# Substitutions in a minibinder against a MazG domain protein

The target is the NTP pyrophosphohydrolase MazG putative catalytic core domain-containing protein from Micromonosporaceae.

Target sequence: MIERMTDRWRREVADQEAAVAAGTLPRDEAYAAKAWPAEFIVGVDAALAAYERDVAELGTAPADKAIWAAVERVVLALNGVDEDFGGHIDTITREELCEYIDDVLTATGVDVEALTARRGRDGSELTDEWRDW

Starting binder sequence: SRRFERARRDFERIARELIDAFRRLEAKRGRGNPRVREFGFRIKRFIERSERLIDKIQAFERAGDRGRARRRLVRLEIVNDDARRQLAEVRREL

This is the structural model for those sequences.
């Protein structure tokens, strides 16, 4: 089972909130909540949950077109999240998201290297075509 | 691979330099300073992300999964480049 990065973000926010409540961290130093506001986390979660469903519905040996449509949908959804909450997808978050999108496909047996090569793209460019973030 | 070993060595060097820059910024501005806290948070994320990538690359190489290893290596290189930019930015603030 692949852990979403949003679960890690929530834990880090919760850990800092507990430290604030315990008096061991000043609230203005609780940076995790500034990095990942609750509504941003909800938006990313929703986009990733929808993607997981889309990929699960592909079945065995899906056509390339169907795979790319699922990738396009999650990337466009994340464009919307980034537009709504601008500036919260930094380089590390972007790389986590790109890796997660890859991992979900790979876990179902999709050969991402072959898939991207058939489209004339490097394997690391799975999300690049539509990505605004 | 040589490319992976280079990226891993780069990570180790960048991490050491970031920690040094963080200590200097903290000494100059104080632990509670928002910029110090932001930078510390970014260093923590960089190290944690890079270490996870390194572990995955090593596991995929041992399994003979060159494709997955290579795709994670590109991710590590991107994260290293970003960390270099942040290091340069903070050094200008010192």
């Amino acid at each position: 089972m692949i852990e979403r990065m949003t679960d890690r973000w929530r834990r880090e926010v919760a850990d800092q909130e507990a430290a604030v409540a315990a008096g061991t961290l000043p609230r203005d130093e609780a940076y995790a909540a500034k990095a990942w506001p609750a509504e941003f986390i909800v938006g990313v979660d929703a986009a990733l949950a929808a993607y997981e469903r889309d990929v699960a519905e592909l079945g065995t040996a899906p056509a390339d077109k169907a795979i790319w449509a699922a990738v396009e949908r999650v990337v466009l959804a994340l464009n919307g999240v980034d537009e709504d909450f601008g500036g919260h997808i930094d380089t590390i978050t972007r790389e986590e998201l790109c890796e997660y999108i890859d991992d979900v496909l790979t876990a179902t047996g999709v050969d991402v290297e072959a898939l991207t090569a058939r489209r004339g793209r490097d394997g690391s460019e799975l999300t690049d075509e539509w990505r605004d973030w | 691979s040589r490319r992976f070993e280079r990226a891993r060595r780069d990570f180790e060097r960048i991490a050491r330099e970031l920690i040094d820059a963080f200590r200097r910024l903290e000494a100059k501005r104080g632990r509670g300073n928002p910029r110090v806290r932001e930078f510390g948070f970014r260093i923590k994320r960089f190290i944690e992300r890079s270490e996870r990538l390194i572990d995955k690359i090593q596991a995929f190489e041992r399994a003979g999964d060159r494709g997955r290893a290579r795709r994670r290596l590109v991710r590590l290189e991107i994260v290293n480049d970003d960390a270099r930019r942040q290091l340069a930015e903070v050094r200008r603030e010192l």

All structures and binding outcomes here come from computed predictions, not measurements.

## R45W and F46W

If R45W and F46W were made in the starting binder, binding would probably be compromised. Arg45, on binder helix 2, forms a salt bridge with target Asp90 and a hydrogen bond with Thr93. Trp45 loses both and rests against target Ala35 and Trp36, while Trp46 meets Ile92. The added aromatic surface may not repay the lost polar contacts, although neither substitution is tested alone. The starting design remains the parent sequence.

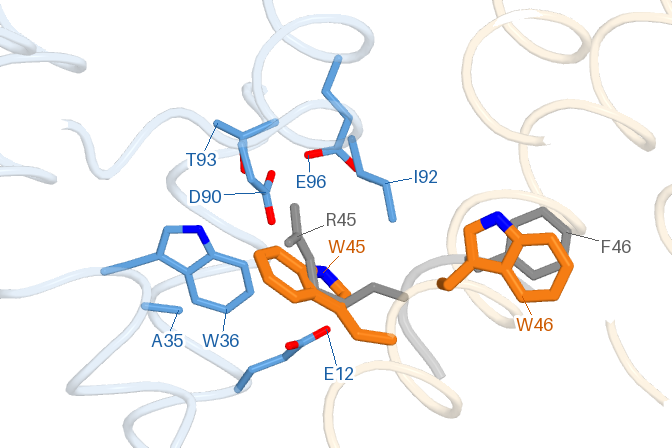
R45W and F46W near target Trp36, Asp90, Ile92 and Thr93, with old side chains gray, new ones orange and target residues blue. Each close-up shows one of several predicted models, with close polar atoms joined by dashes; some don't hold up in repeat predictions, and the text doesn't count them.

## G32H and F46M

G32H with F46M, when compared with the parent sequence, produces looser predicted binding. His32, in a binder loop, gains a hydrogen bond to target Glu29, and Met46 only grazes target Ile92, as Phe46 does. These contacts do not explain the decline, and the mutant is set aside.

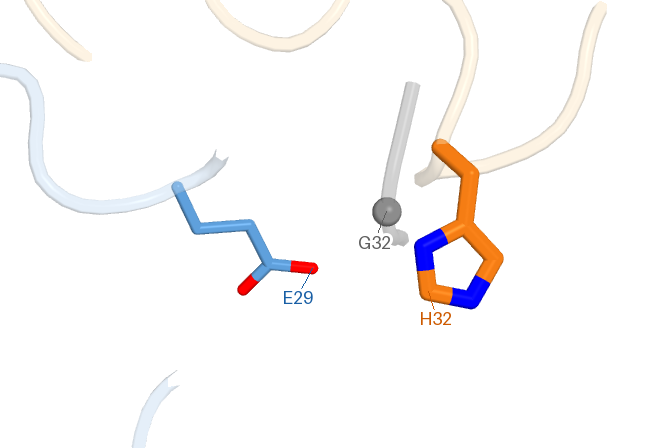
G32H beside target Glu29.

## R42Y and K44R

For the R42Y, K44R mutant, modelled binding is stronger than that of the parent sequence. On helix 2, Arg42 has no lasting partner, whereas Tyr42 lies against target Ile92. Arg44 keeps the salt bridge that lysine makes with target Glu12. An aromatic ring covering a hydrophobic side chain is a plausible benefit, but this pair alone cannot assign the credit. Both substitutions enter the parent sequence.

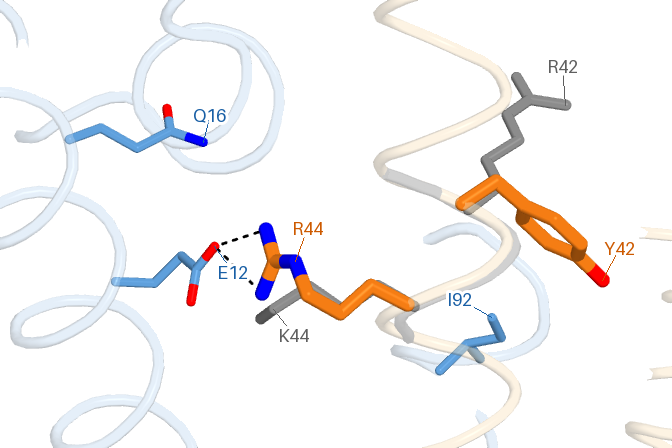
R42Y and K44R with target Glu12, Gln16 and Ile92.

## R31N and D82I

Engagement of the target by the R31N, D82I mutant is predicted to wane sharply. On helix 3, Ile82 still touches target Thr91 but cannot form the hydrogen bond that Asp82 supplies. In the loop, Asn31 gives up a marginal contact with target Glu29. Elsewhere, binder Phe41 parts from target Trp36, and binder Arg72 from Asp102. The missing hydrogen bond may contribute, though its effect is not isolated. Neither substitution is kept.

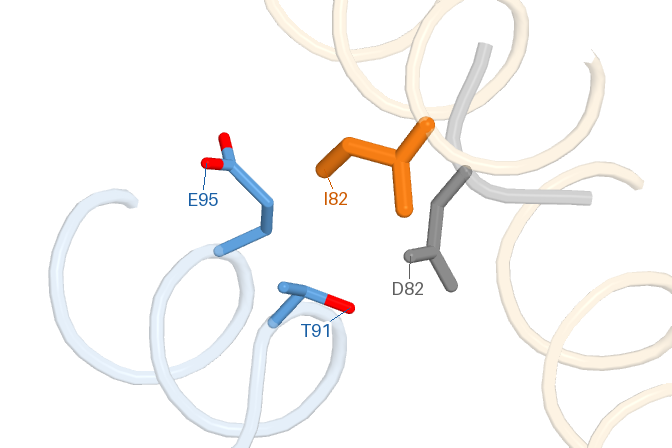
D82I with target Thr91 and Glu95.

## F41K and R49K

With F41K and R49K in place, binding would probably suffer. Phe41 on helix 2 nestles among target Tyr31, Ala32, Ala35 and Trp36, while Lys41 reaches only the aromatic residues. Lys49 retains the salt bridge to target Glu99 but loses arginine's hydrogen bond to the Glu95 backbone. Placing a charge in the nonpolar patch around position 41 is one likely cost. The parent sequence stands.

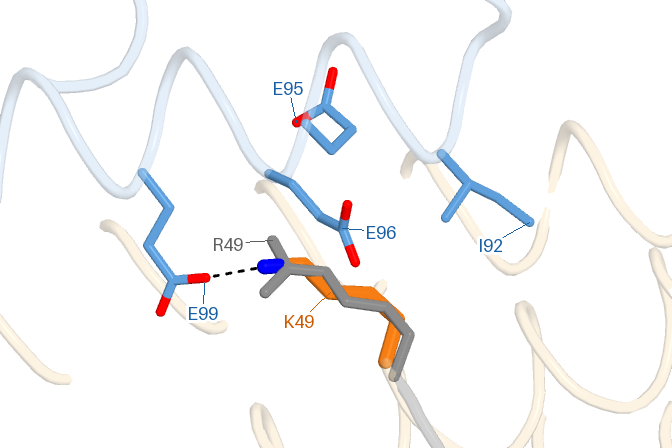
R49K with target Ile92, Glu95, Glu96 and Glu99.

## V74E and R75P

Relative to the parent sequence, V74E with R75P gives looser computed binding. Glu74 hydrogen bonds to target Ser124, which valine simply touches, but brings negative charge near Asp122. Pro75 forfeits arginine's salt bridge to target Glu95 and its hydrogen bond to the Ser124 backbone. Repulsion, lost pairing and proline strain in helix 3 could each contribute, and the pair is dropped.

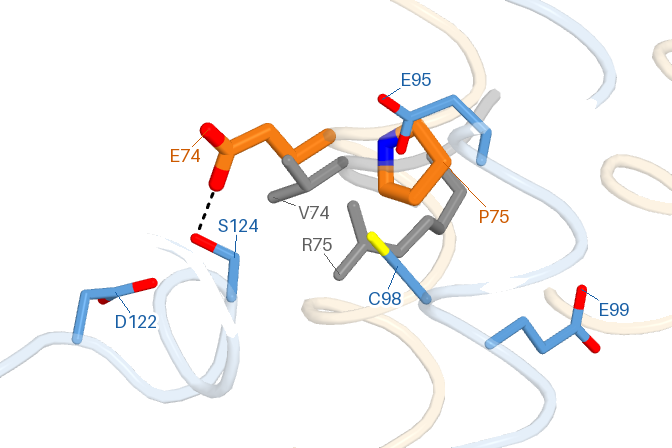
V74E and R75P with target Glu95, Asp122 and Ser124.

## G67N and R71N

The G67N, R71N mutant has predicted binding on par with the parent sequence. Asn71 replaces salt bridges to target Asp102 and Glu113 with hydrogen bonds, and Asn67 also meets Glu113. Nearby on helix 3, Arg68 takes up salt bridges to both acids, which may compensate. The parent sequence is retained.

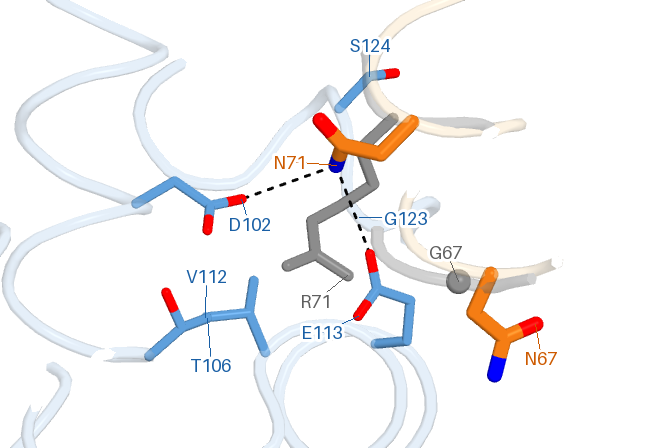
G67N and R71N with target Asp102, Val112 and Glu113.

## R49F

Modelled engagement of the target intensifies with R49F. On helix 2, Phe49 surrenders arginine's salt bridge to target Glu99 and hydrogen bond to the Glu95 backbone, and lies against Ile92, Glu95 and Glu96. The ring probably suits the surface formed by isoleucine and the glutamates' methylene groups, showing how an acidic region can offer nonpolar packing. R49F joins the parent sequence.

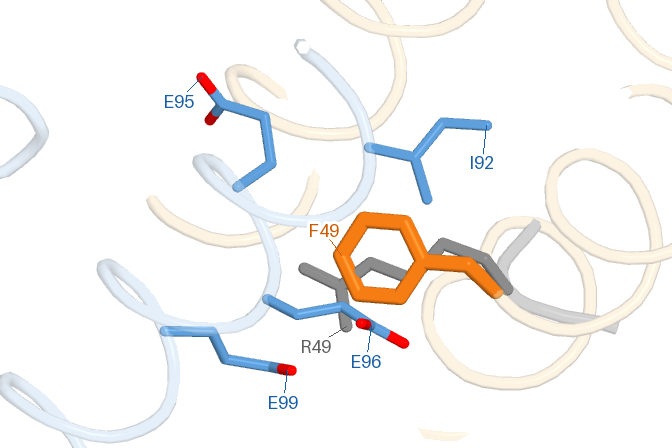
R49F among target Ile92, Glu95, Glu96 and Glu99.

## R52K and R70V

If R52K and R70V were made, binding would probably be little affected. Lys52 on helix 2 loses the salt bridge to target Glu96 and stays near the like charge of Arg8. Val70 on helix 3 abandons bridges to target Glu113 and Asp122. Such ion pairs may add little because water competes for the charges. Neither substitution is adopted.

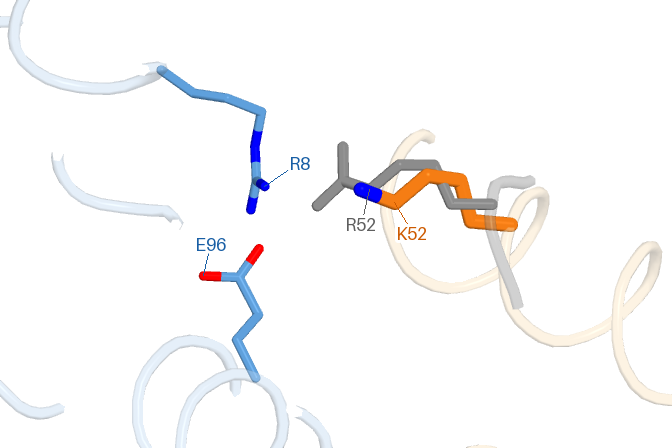
R52K with target Arg8 and Glu96.

## R70H and R72M

R70H with R72M produces predicted binding roughly equivalent to that of the parent sequence. His70 trades arginine's salt bridges for packing and a hydrogen bond with target Asp122. Met72 still leans on target Glu99 but cannot pair with its charge or that of Asp103. Both helix 3 charges appear dispensable here, and the parent sequence stays.

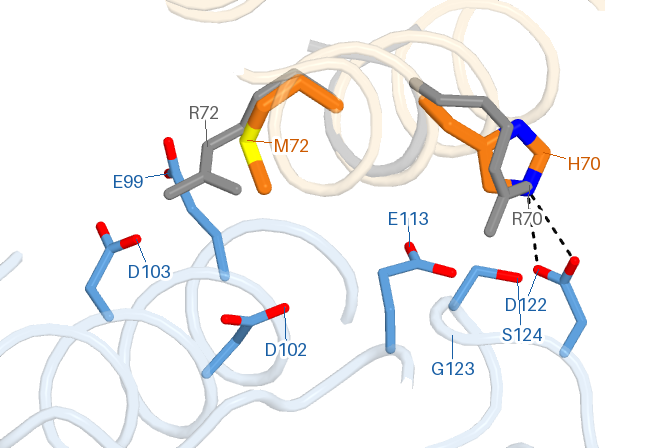
R70H and R72M with target Glu99, Asp103, Glu113 and Asp122.

## E38V, G67P and R70K

For the E38V, G67P, R70K mutant, computed binding is about level with the parent sequence. Val38 preserves the contact with target Tyr31, Pro67 settles against Glu113, and Lys70 keeps the bridge to Asp122 while losing that to Glu113. These modest exchanges seem tolerated, but none is carried forward.

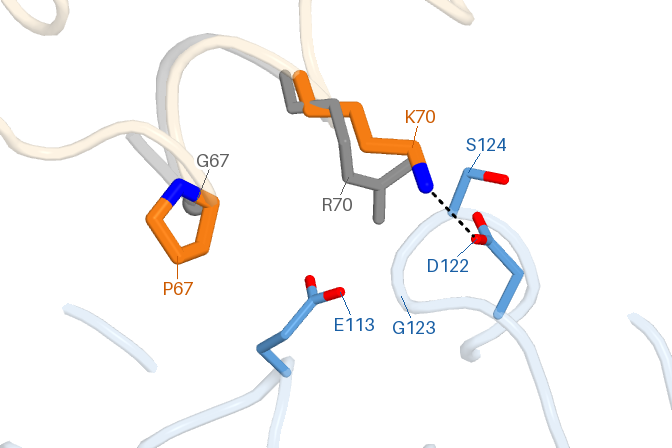
G67P and R70K near target Glu113 and Asp122.

## R31K, R44I and I78L

Engagement by the R31K, R44I, I78L mutant is expected to persist largely unchanged. Lys31 and Ile44 lose salt bridges to target Glu29 and Glu12, respectively, while Leu78 touches Glu95 as isoleucine does. Binder Arg45 loses its hydrogen bond to target Thr93, but binder Glu48 no longer sits near the like charge of Glu12, possibly offsetting the losses. The parent sequence is kept.

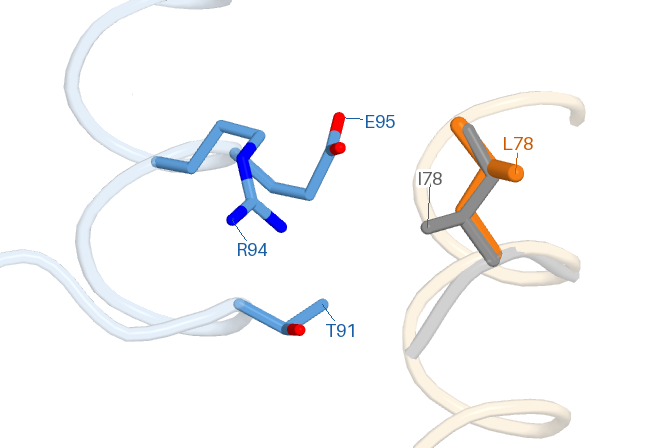
I78L with target Thr91, Arg94 and Glu95.

## R52D, R70H and I78N

Were R52D, R70H and I78N introduced, binding would probably stay much the same. Asp52 escapes the like charge of target Arg8, but loses the Glu96 bridge and approaches acidic Glu99. His70 again exchanges salt bridges for a hydrogen bond to target Asp122, and Asn78 adds one to Glu95. Gains and losses may cancel, and the mutant is not adopted.

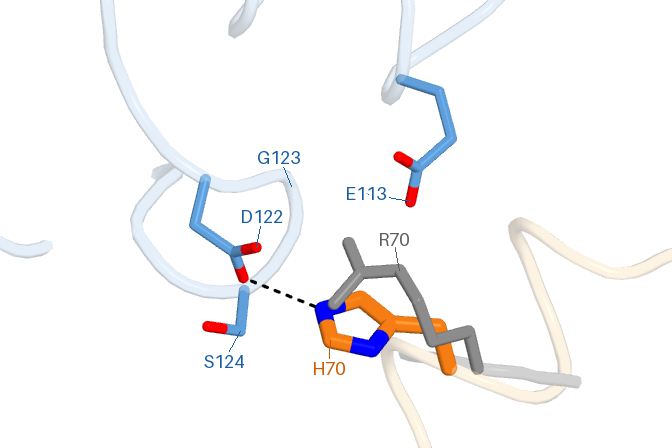
R70H with target Glu113 and Asp122.

## R44K

R44K, compared with the parent sequence, yields essentially equivalent modelled binding. Either basic side chain pairs with target Glu12. This reversal suggests that Tyr42 accounts for the earlier gain from R42Y with K44R. The parent sequence keeps Arg44.

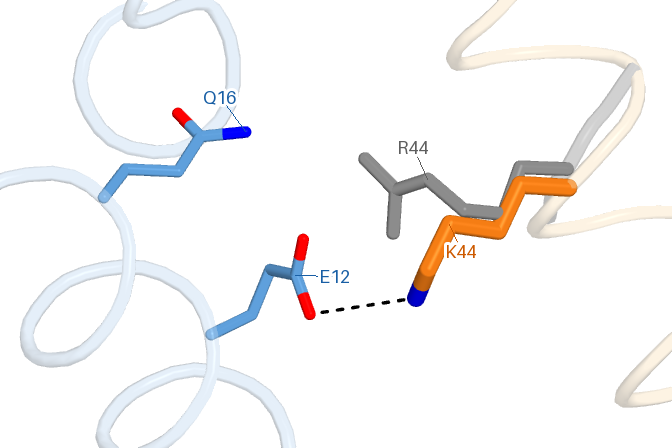
R44K beside target Glu12 and Gln16.

## R37V, R44K and R68Q

Predicted binding of the R37V, R44K, R68Q mutant is stronger than that of the parent sequence. On helix 2, Arg37 touches target Asp28 and Glu29 and hydrogen bonds to the Asp28 backbone; Val37 instead sits against Glu29 and the Tyr31 ring. Lys44 and Gln68 maintain contacts with target Glu12 and Thr106. Since R44K alone is neutral, valine's nonpolar fit, the change at position 68 or both probably help. This mutant becomes the parent sequence.

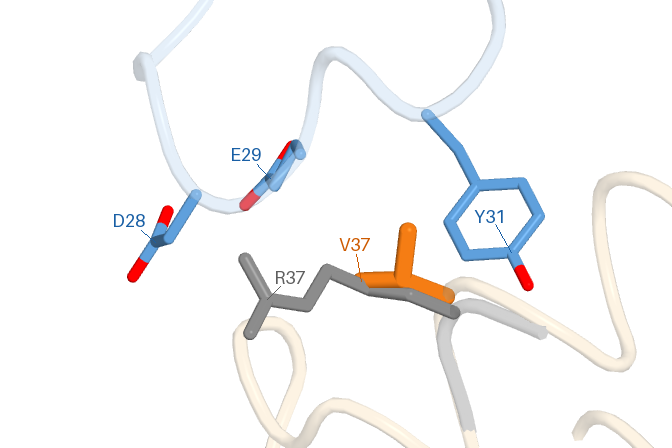
R37V with target Asp28, Glu29 and Tyr31.

## G67R and R75H

Computed engagement by the G67R, R75H mutant holds about steady. His75 turns the salt bridge with target Glu95 into a hydrogen bond and remains against Cys98 and Glu99, while Arg67 reaches Glu113. Binder Lys56 and Arg72 gain bridges to target Asp103 and Asp102, respectively, perhaps compensating. Neither substitution is retained.

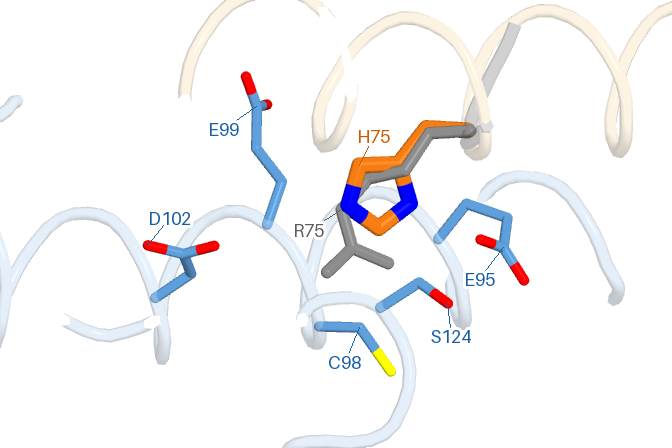
R75H with target Glu95, Cys98 and Glu99.

## The design with R37V, R42Y, R49F and R68Q

The best design carries these four substitutions, with position 44 back at lysine, and its predicted binding is far better than that of the start.

Final binder sequence: SRRFERARRDFERIARELIDAFRRLEAKRGRGNPRVVEFGFYIKRFIEFSERLIDKIQAFERAGDRGQARRRLVRLEIVNDDARRQLAEVRREL

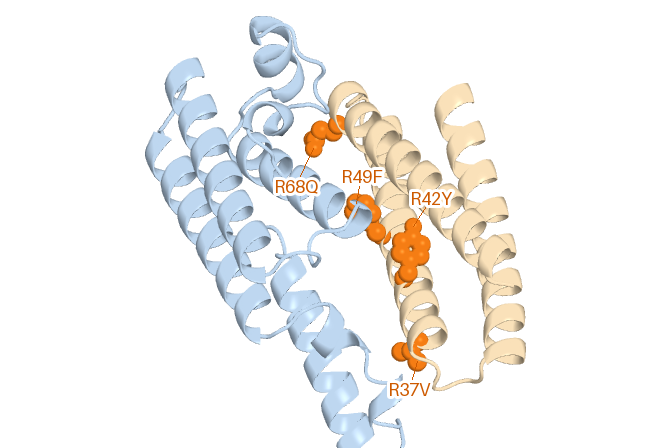
The final complex, with the target pale blue, the binder pale orange and side chains that differ from the start as orange spheres.

## What the target asks of a binder

The predictions favor nonpolar packing along binder helix 2: Phe41 against target Tyr31 and Trp36, Tyr42 and Phe49 around target Ile92, and possibly Val37 beside Tyr31. Phe49 has the most direct support. They also favor keeping polar partners for target Asp90 and Thr91, namely binder Arg45 and Asp82, although that evidence comes from paired substitutions.

On helix 3, basic or hydrogen-bonding side chains at positions 71 and 75 suit the target's acids, while salt bridges from binder positions 44, 52, 70 and 72 appear replaceable. The changes to avoid, each seen only within a pair predicted to weaken binding, are chiefly a charge at 41, tryptophan at 45, replacement of Phe46, an acid at 74, proline at 75 and a nonpolar side chain at 82.